Mutating a nanobody against an AraC-type sugar-binding domain

The site posed a problem of mixed chemistry. A loop rich in glycine and proline, with few large side chains to grasp, lay beside strands bearing greasy and polar groups, so a binder had to bury nonpolar surface without stranding hydrogen-bonding partners. The target was an AraC-type arabinose-binding/dimerisation domain-containing protein from Mycobacteriales, and the binder was a nanobody. All structures, and all verdicts on whether binding rose, fell or held, were computed rather than measured.

Target sequence: MEGRERDLDSNLVALPPDGGIGMHTGPDLDVLVHVLSGSGQLSTEEGIINLHPGALLWLPRRSRRQFTAGPEGLQYLTVHQRRQALALEPAVPQGS

Starting nanobody: EVQLVESGGGLVQPGGSLRLSCTASGMIPSNNTTGWYRQAPGNQRELAATITNDGNIKYADSVKGRFTISRDKNTVYLQMNSLKPEDTAVYYCHLLEISSGDYVDQYWGQGTQVTVSS

Predicted complex (target, then binder):
Amino acid sequence: MEGRERDLDSNLVALPPDGGIGMHTGPDLDVLVHVLSGSGQLSTEEGIINLHPGALLWLPRRSRRQFTAGPEGLQYLTVHQRRQALALEPAVPQGS
Amino acid sequence: EVQLVESGGGLVQPGGSLRLSCTASGMIPSNNTTGWYRQAPGNQRELAATITNDGNIKYADSVKGRFTISRDKNTVYLQMNSLKPEDTAVYYCHLLEISSGDYVDQYWGQGTQVTVSS
């Protein structure tokens, strides 16, 4: 997997019926969430958001979140900035 | 990669008990949800019980009060009491893990048969 740098990474998540992801801290990157199908809930530090197809949500970096799928499951897309390899030590900052 | 091995299924009379075990091999991240799904012939796979990384437990309405999920290190258990013929199914262990990029990986066991019959 070598070659050019990508600006964005994405992941498709398909939670089974009534399944879920427990409360956890997200990555040190802002994450866009787009619900494709099913239903569920997203629990955040600011409250609970009901999830329906077409929902588009922004999760701040390192915020805590929990996903719960409804009876038909929940499919959603996550998109975030690709972590840059430029943060390699040891030398200078910004040295890719 | 993670592999899940279930055990503890079998034939039991109505009202009996079974204890299912699911052992994960390989590296198990701390951020995971584990549980049991079941599928009877002709039906869709349905949730029986799950336990999340933060300890929240969920049961299907049909098994509440009779089944108890627990886990210890790399093993998740399902204690099944007061079994009914309707509980007859293949029981599948499920592991959902969260990686550092909010990536989610899922693993399923091969299943263990539970048959409740006189």

Numbering ran sequentially along each chain, not by an antibody scheme. Every mutation was in the binder. At the start, its CDR3 lay against target Asn11, Val13, Ala14, Pro16, Ile21 and His24, while its framework and CDR2 met the target loop between Pro16 and Gly22.

Step 1. With Ile98 to Leu and Ser100 to Glu, both in CDR3, predicted binding was better than that of the starting design. Leu98 rested on target Ile21 and His24 as isoleucine had, while Glu100 gave up serine's faint contact with target Pro27. Binder Tyr37 lost its hydrogen bond to the target Pro17 backbone, and binder Thr52 eased off target Gly22. These contacts did not explain the gain. The variant became the working design.

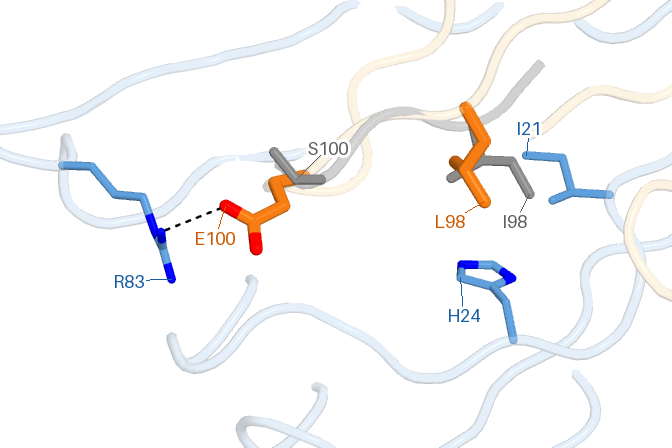
Ile98 to Leu and Ser100 to Glu near target Ile21, His24 and Arg83, with old side chains gray, new ones orange and target residues blue. These views use one predicted model apiece and draw its polar contacts as dashes; the discussion ignores those that don't recur across predictions.

Step 2. Carrying Asn53 to Asp and Leu96 to Ile, the binder was predicted to bind far less readily. Ile96 still met target Ile21, but CDR2 let go: Asp53 lost asparagine's hydrogen bond to the target Gly22 backbone, and binder Asp54 left target Gly22 and Met23. Aspartate lacks the amide's hydrogen-bond donor, which may have mattered. Neither mutation was kept.

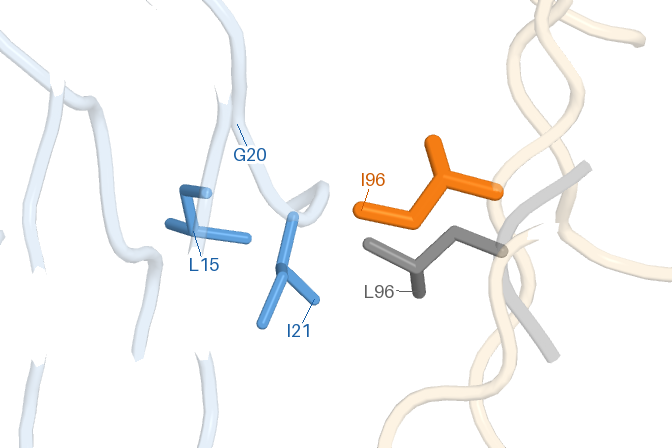
Leu96 to Ile beside target Leu15, Gly20 and Ile21.

Step 3. With Leu96 to Met, Gly101 to Leu and Val104 to Leu, the modelled grip loosened sharply. Leu101 reached target Pro27, His80 and Arg83, and Leu104 added target Ile21 to its Val13 contact. Met96, however, left Ile21 and only grazed target Leu15 and Gly20. Extra packing elsewhere in CDR3 did not rescue the variant, which was dropped.

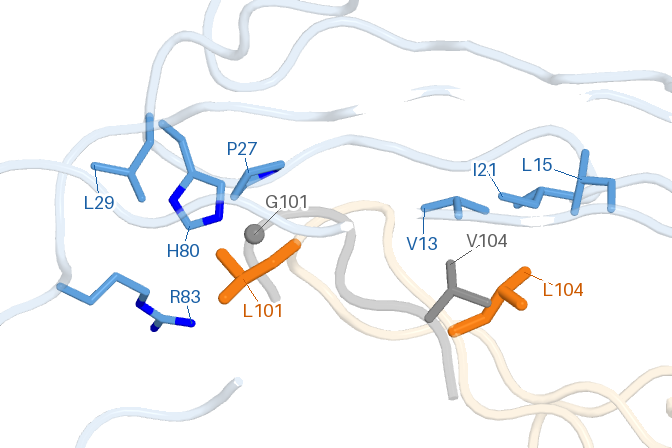
Gly101 to Leu and Val104 to Leu among target Val13, Ile21, Pro27, His80 and Arg83.

Step 4. Following Leu96 to Met, Leu98 to Thr and Val104 to Leu, the complex showed severely impaired binding in the prediction. No reliable pose emerged, so new contacts could not be read. The original residues had covered target Val13, Ile21 and His24, and reshaping them together may have spoiled that largely nonpolar fit. The working design stood.

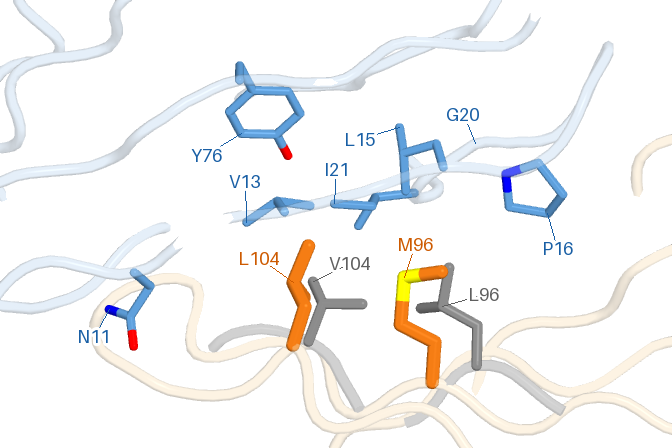
Val104 to Leu and Leu96 to Met near target Val13, Leu15, Gly20 and Ile21.

Step 5. The variant with Thr52 to His and Val104 to Ser was a much weaker predicted binder. Its placement was uncertain. Thr52 had only brushed target Gly22, whereas Val104 had covered target Val13, a job for which small, polar serine seemed ill suited. The two effects could not be separated, and both mutations were discarded.

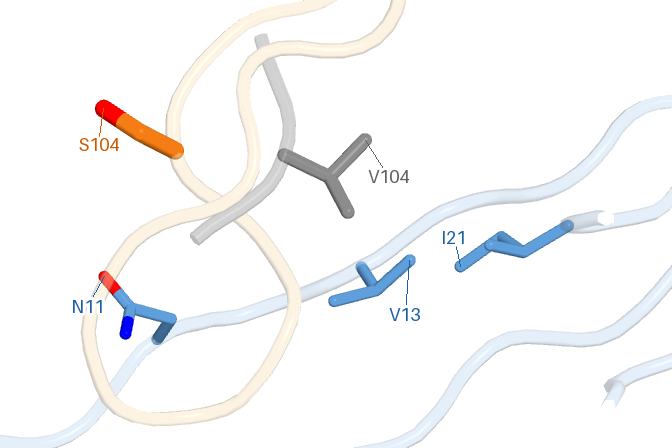
Val104 to Ser near target Asn11, Val13 and Ile21.

Step 6. Computed binding after Leu96 to Asp and Tyr103 to Phe was far worse than that of the working design. The binder found no trustworthy position. Aspartate put a charge where leucine had met target Ile21, a probable burial cost, and phenylalanine lacked the hydroxyl of Tyr103, which had hydrogen-bonded to target Asp9. Neither was retained.

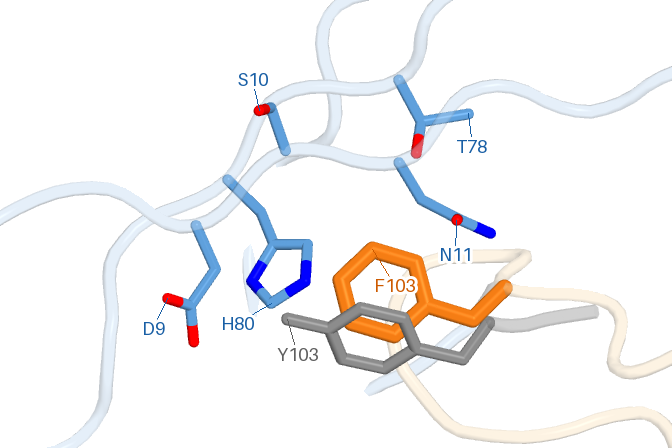
Tyr103 to Phe near target Asp9, Asn11 and His80.

Step 7. Given Asp54 to His, Leu96 to Glu and Tyr103 to Phe, the binder was expected to engage the target much less readily. Again the pose was unresolved. A longer acid at position 96 presumably suited target Ile21 no better, and the aspartate that had bonded to the target Met23 backbone was also gone. The set was rejected.

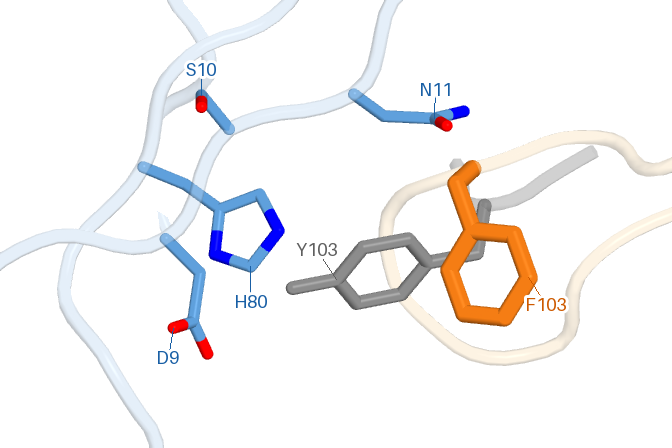
Tyr103 to Phe, with the variant laid onto the earlier design's pose, near target Asp9, Asn11 and His80.

Step 8. The predicted grip of the variant with Asp54 to Tyr and Tyr103 to Arg loosened greatly. Tyr54 merely skimmed target Met23, without the backbone hydrogen bond, and binder Asn53 came off target Gly22. Arg103 gave up tyrosine's contacts with target Asp9 and His80 and scarcely reached Asn11. With both CDR2 and CDR3 disturbed, the cause was ambiguous. Nothing was carried forward.

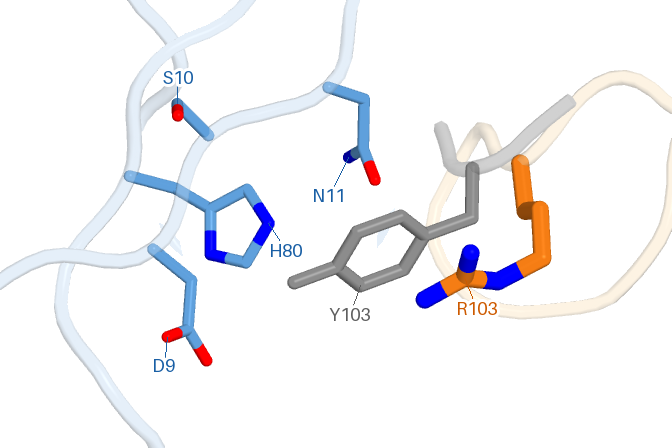
Tyr103 to Arg beside target Asp9, Asn11 and His80.

Step 9. Following Tyr103 to Asn and Val104 to Ile, modelled binding was essentially unchanged. Asn103 replaced tyrosine's broader contacts with a hydrogen bond to target Asn11, and Ile104 spanned target Val13 and Ile21. The aromatic ring thus appeared dispensable, at least in this pairing. The working design stayed as it was.

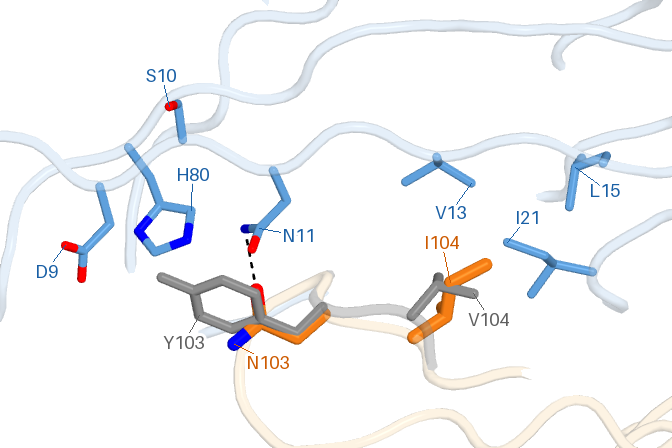
Tyr103 to Asn and Val104 to Ile near target Asp9, Asn11, Val13 and Ile21.

Step 10. The variant with Asn53 to His, Lys58 to Asn and Leu98 to Ile was computed to be a far weaker binder. Ile98 preserved the packing on target Ile21 and His24. In CDR2, His53 lost the hydrogen bond to the target Gly22 backbone, the shorter Asn58 lost that to the target Asp18 backbone, and binder Asp54 disengaged. Those losses were the likelier cause, and the variant was set aside.

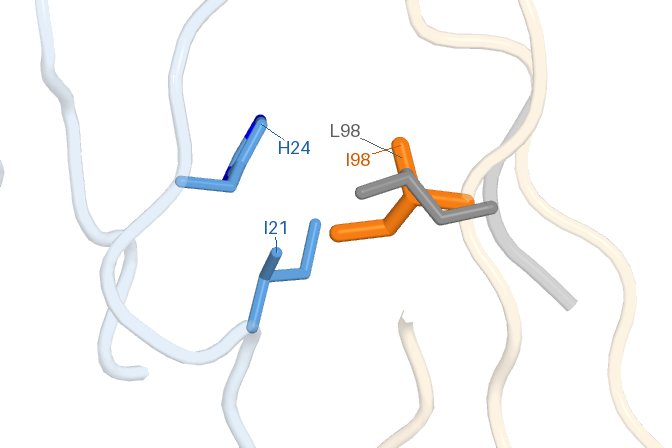
Leu98 to Ile beside target Ile21 and His24.

Step 11. Predicted binding after Asp54 to Ser and Asp102 to Trp was far below that of the working design. No dependable pose was obtained. Asp54 had bonded to the target Met23 backbone, while Asp102 had a hydrogen bond to target His24 and a salt bridge to target Arg65, which a bulky, neutral indole could not reproduce. Either mutation might have been responsible, and neither was kept.

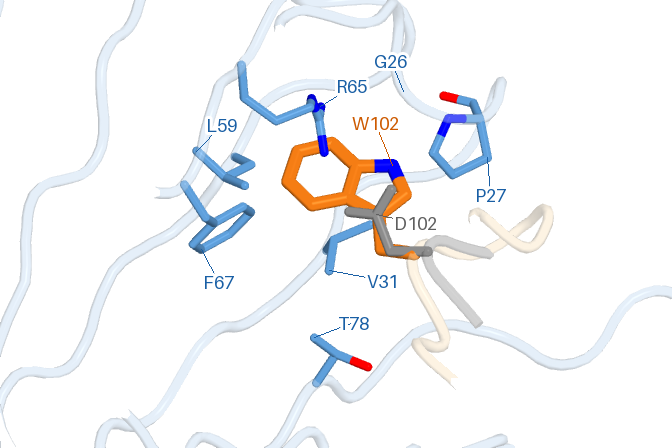
Asp102 to Trp, with the variant laid onto the earlier design's pose, near target Pro27, Arg65 and Thr78.

Step 12. Bearing Asn53 to Gly and Val104 to Ile, the binder was predicted to attach far less readily. Gly53 had no side chain to offer target Gly22. Binder Asp54 detached too, and binder Asp102 lost its bond to target His24. Ile104 packed as in step 9, where it had been tolerated, so suspicion fell on the loss of Asn53. The pair was dropped.

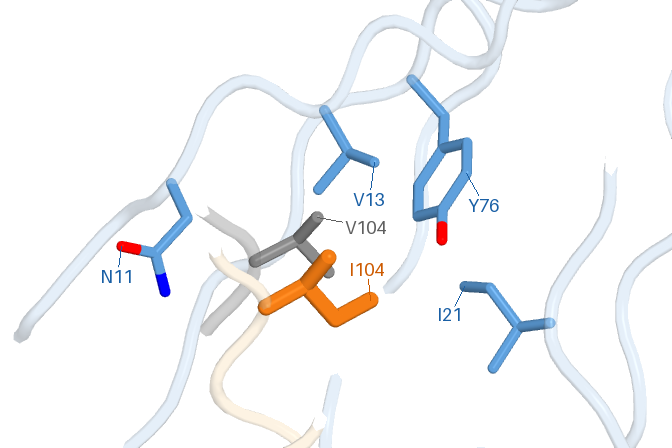
Val104 to Ile near target Val13, Ile21 and Tyr76.

Step 13. With Gly101 to Ala and Val104 to Leu, the computed grip loosened. Ala101, like glycine, stayed at the fringe near target Pro27, and Leu104 covered target Val13 and Ile21. Binder Thr33 and Tyr37 gained hydrogen bonds to the target backbone, but binder Asp54 lost target Gly22 and Met23, suggesting that CDR3 mutations could shift the distant CDR2. Neither was adopted.

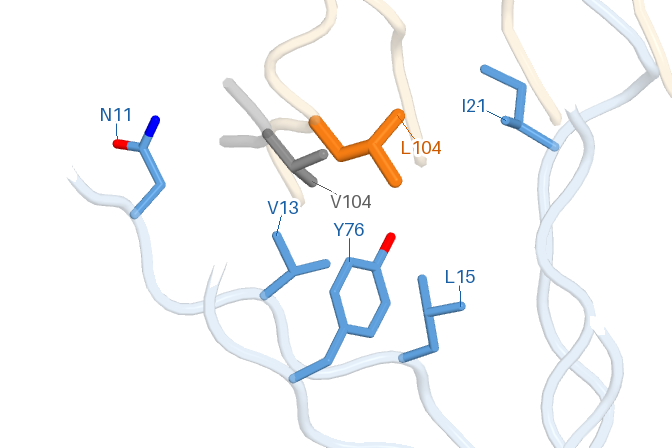
Val104 to Leu among target Val13, Leu15 and Ile21.

Step 14. Following Thr33 to Leu and Leu98 to Gln, the complex was predicted to suffer badly impaired binding. The binder could not be placed with confidence. Thr33, in CDR1, had hardly reached target Gly20, while Leu98 had lain on target Ile21 and His24, where a polar amide was plausibly a poor substitute. The working design was unchanged.

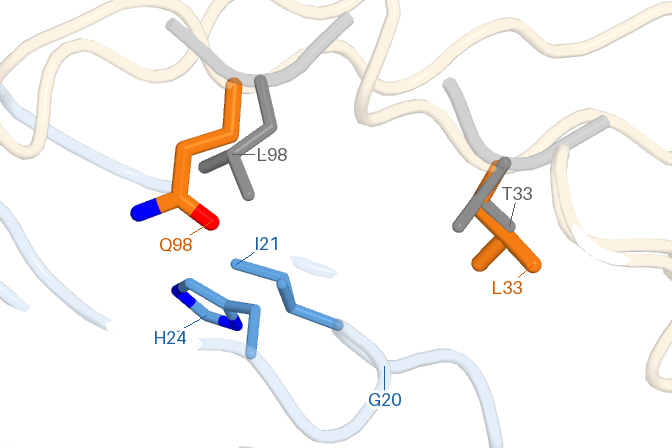
Leu98 to Gln and Thr33 to Leu near target Gly20, Ile21 and His24.

Step 15. The variant with Thr52 to Ile and Leu98 to Ile was a weaker binder in the model. Ile52 was as marginal against target Gly22 as threonine, and Ile98 kept leucine's partners. Binder Asp54 again lost target Gly22 and Met23, a possible reason for the decline. Both mutations were left behind.

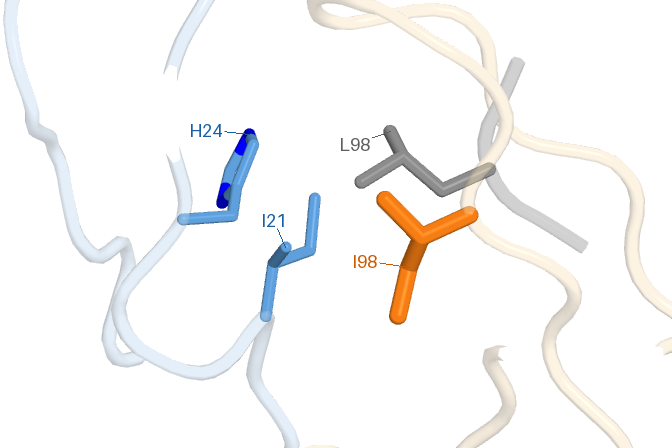
Leu98 to Ile against target Ile21 and His24.

Step 16. Expected binding after Thr52 to Leu, Lys58 to Ser and Gln106 to Leu was worse than that of the working design. Leu52 just grazed target Gly20. Ser58 lost the hydrogen bond to the target Asp18 backbone, and Leu106 exchanged the one to the target Ala14 backbone for packing on Pro16. New backbone bonds from binder Tyr37 apparently did not compensate, and the set was discarded.

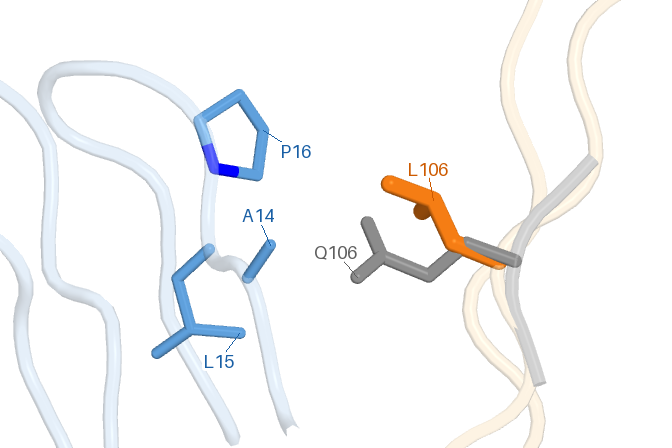
Gln106 to Leu beside target Ala14, Leu15 and Pro16.

Step 17. With Tyr103 to Arg and Gln106 to Asn, the binder was predicted to bind more readily. Arg103 again made only slight contact with target Asn11. The shorter amide of Asn106 kept the hydrogen bond to the target Ala14 backbone, and binder Tyr37 regained its bond to the target Pro17 backbone. Neither mutation could be credited alone, but the result pointed to Tyr54 as the likelier liability in step 8. This became the working design.

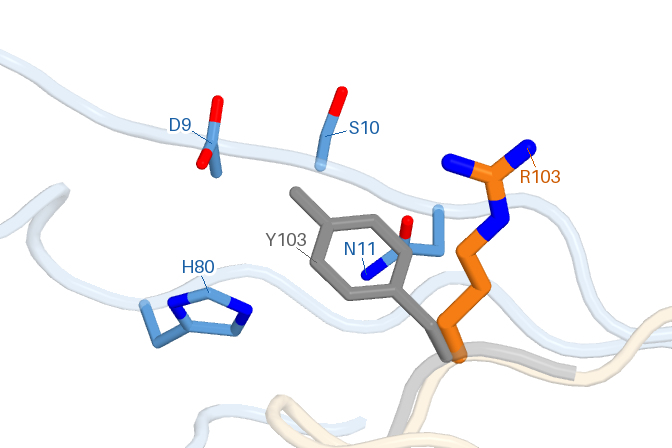
Tyr103 to Arg near target Asp9, Asn11 and His80.

Step 18. With Asn31 to Ile, Thr33 to Val and Thr52 to Phe, the modelled grip tightened. In CDR1, Ile31 packed on target His24 where asparagine had made no lasting contact, and Val33 lightly met target Gly20 and Ile21. Phe52 lay on target Gly19 and Gly20, whose exposed backbone may suit a flat ring better than the histidine or aliphatic chains tried earlier, though none was tested alone. Binder Asn53 added a hydrogen bond to the target Met23 backbone. All three mutations were kept.

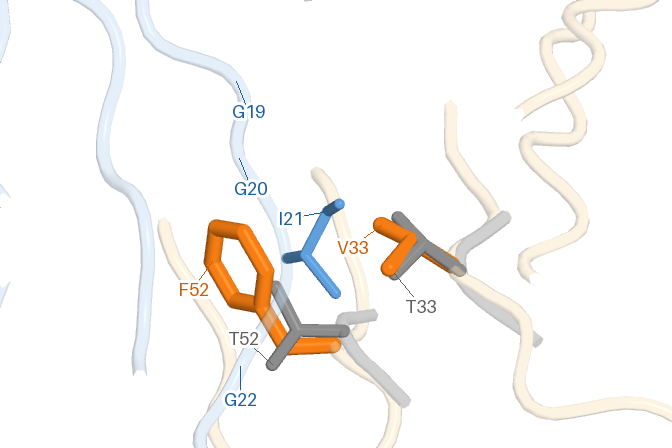
Thr52 to Phe and Thr33 to Val against target Gly19, Gly20, Ile21 and Gly22.

The best design was that of step 18, combining Ile31, Val33, Phe52, Leu98, Glu100, Arg103 and Asn106. It was predicted to bind far better than the start, with a confidently modelled interface.

Final nanobody: EVQLVESGGGLVQPGGSLRLSCTASGMIPSINVTGWYRQAPGNQRELAATIFNDGNIKYADSVKGRFTISRDKNTVYLQMNSLKPEDTAVYYCHLLELSEGDRVDNYWGQGTQVTVSS

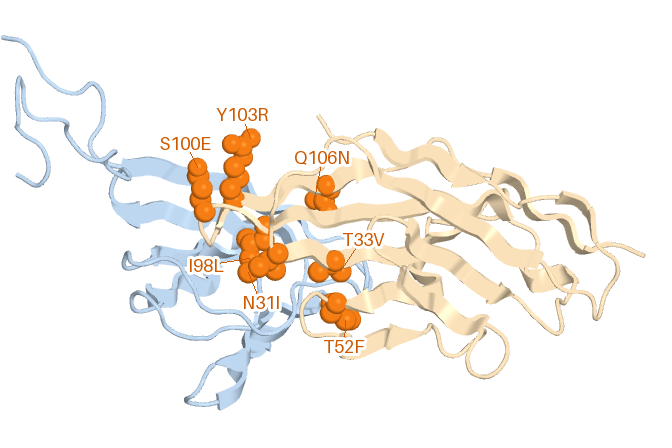
The whole final complex, with the target pale blue, the binder pale orange and side chains that differ from the start as orange spheres.

The predictions favored a binder that combined nonpolar packing with hydrogen bonds to the target's backbone, although every mutation had been tested alongside others. The polar anchors were binder Asn53 and Asp54 at target Gly22 and Met23, Lys58 at target Asp18, Tyr37 at target Pro17, and an amide at position 106 at target Ala14. The favored packing came from leucines at binder positions 96 and 98 on target Ile21 and His24, valine or isoleucine at 104 on target Val13, Ile31 on target His24, and Phe52 on the loop glycines. Binder Tyr37, His94 and Trp108 met target Pro16, and binder Leu47 met target Asp18. Position 103 could accept polar residues. The predictions argued against replacing Asn53, Asp54 or Lys58, placing acids at 96 or polar groups at 98 or 104, and adding CDR3 bulk at the expense of CDR2's hold on the loop.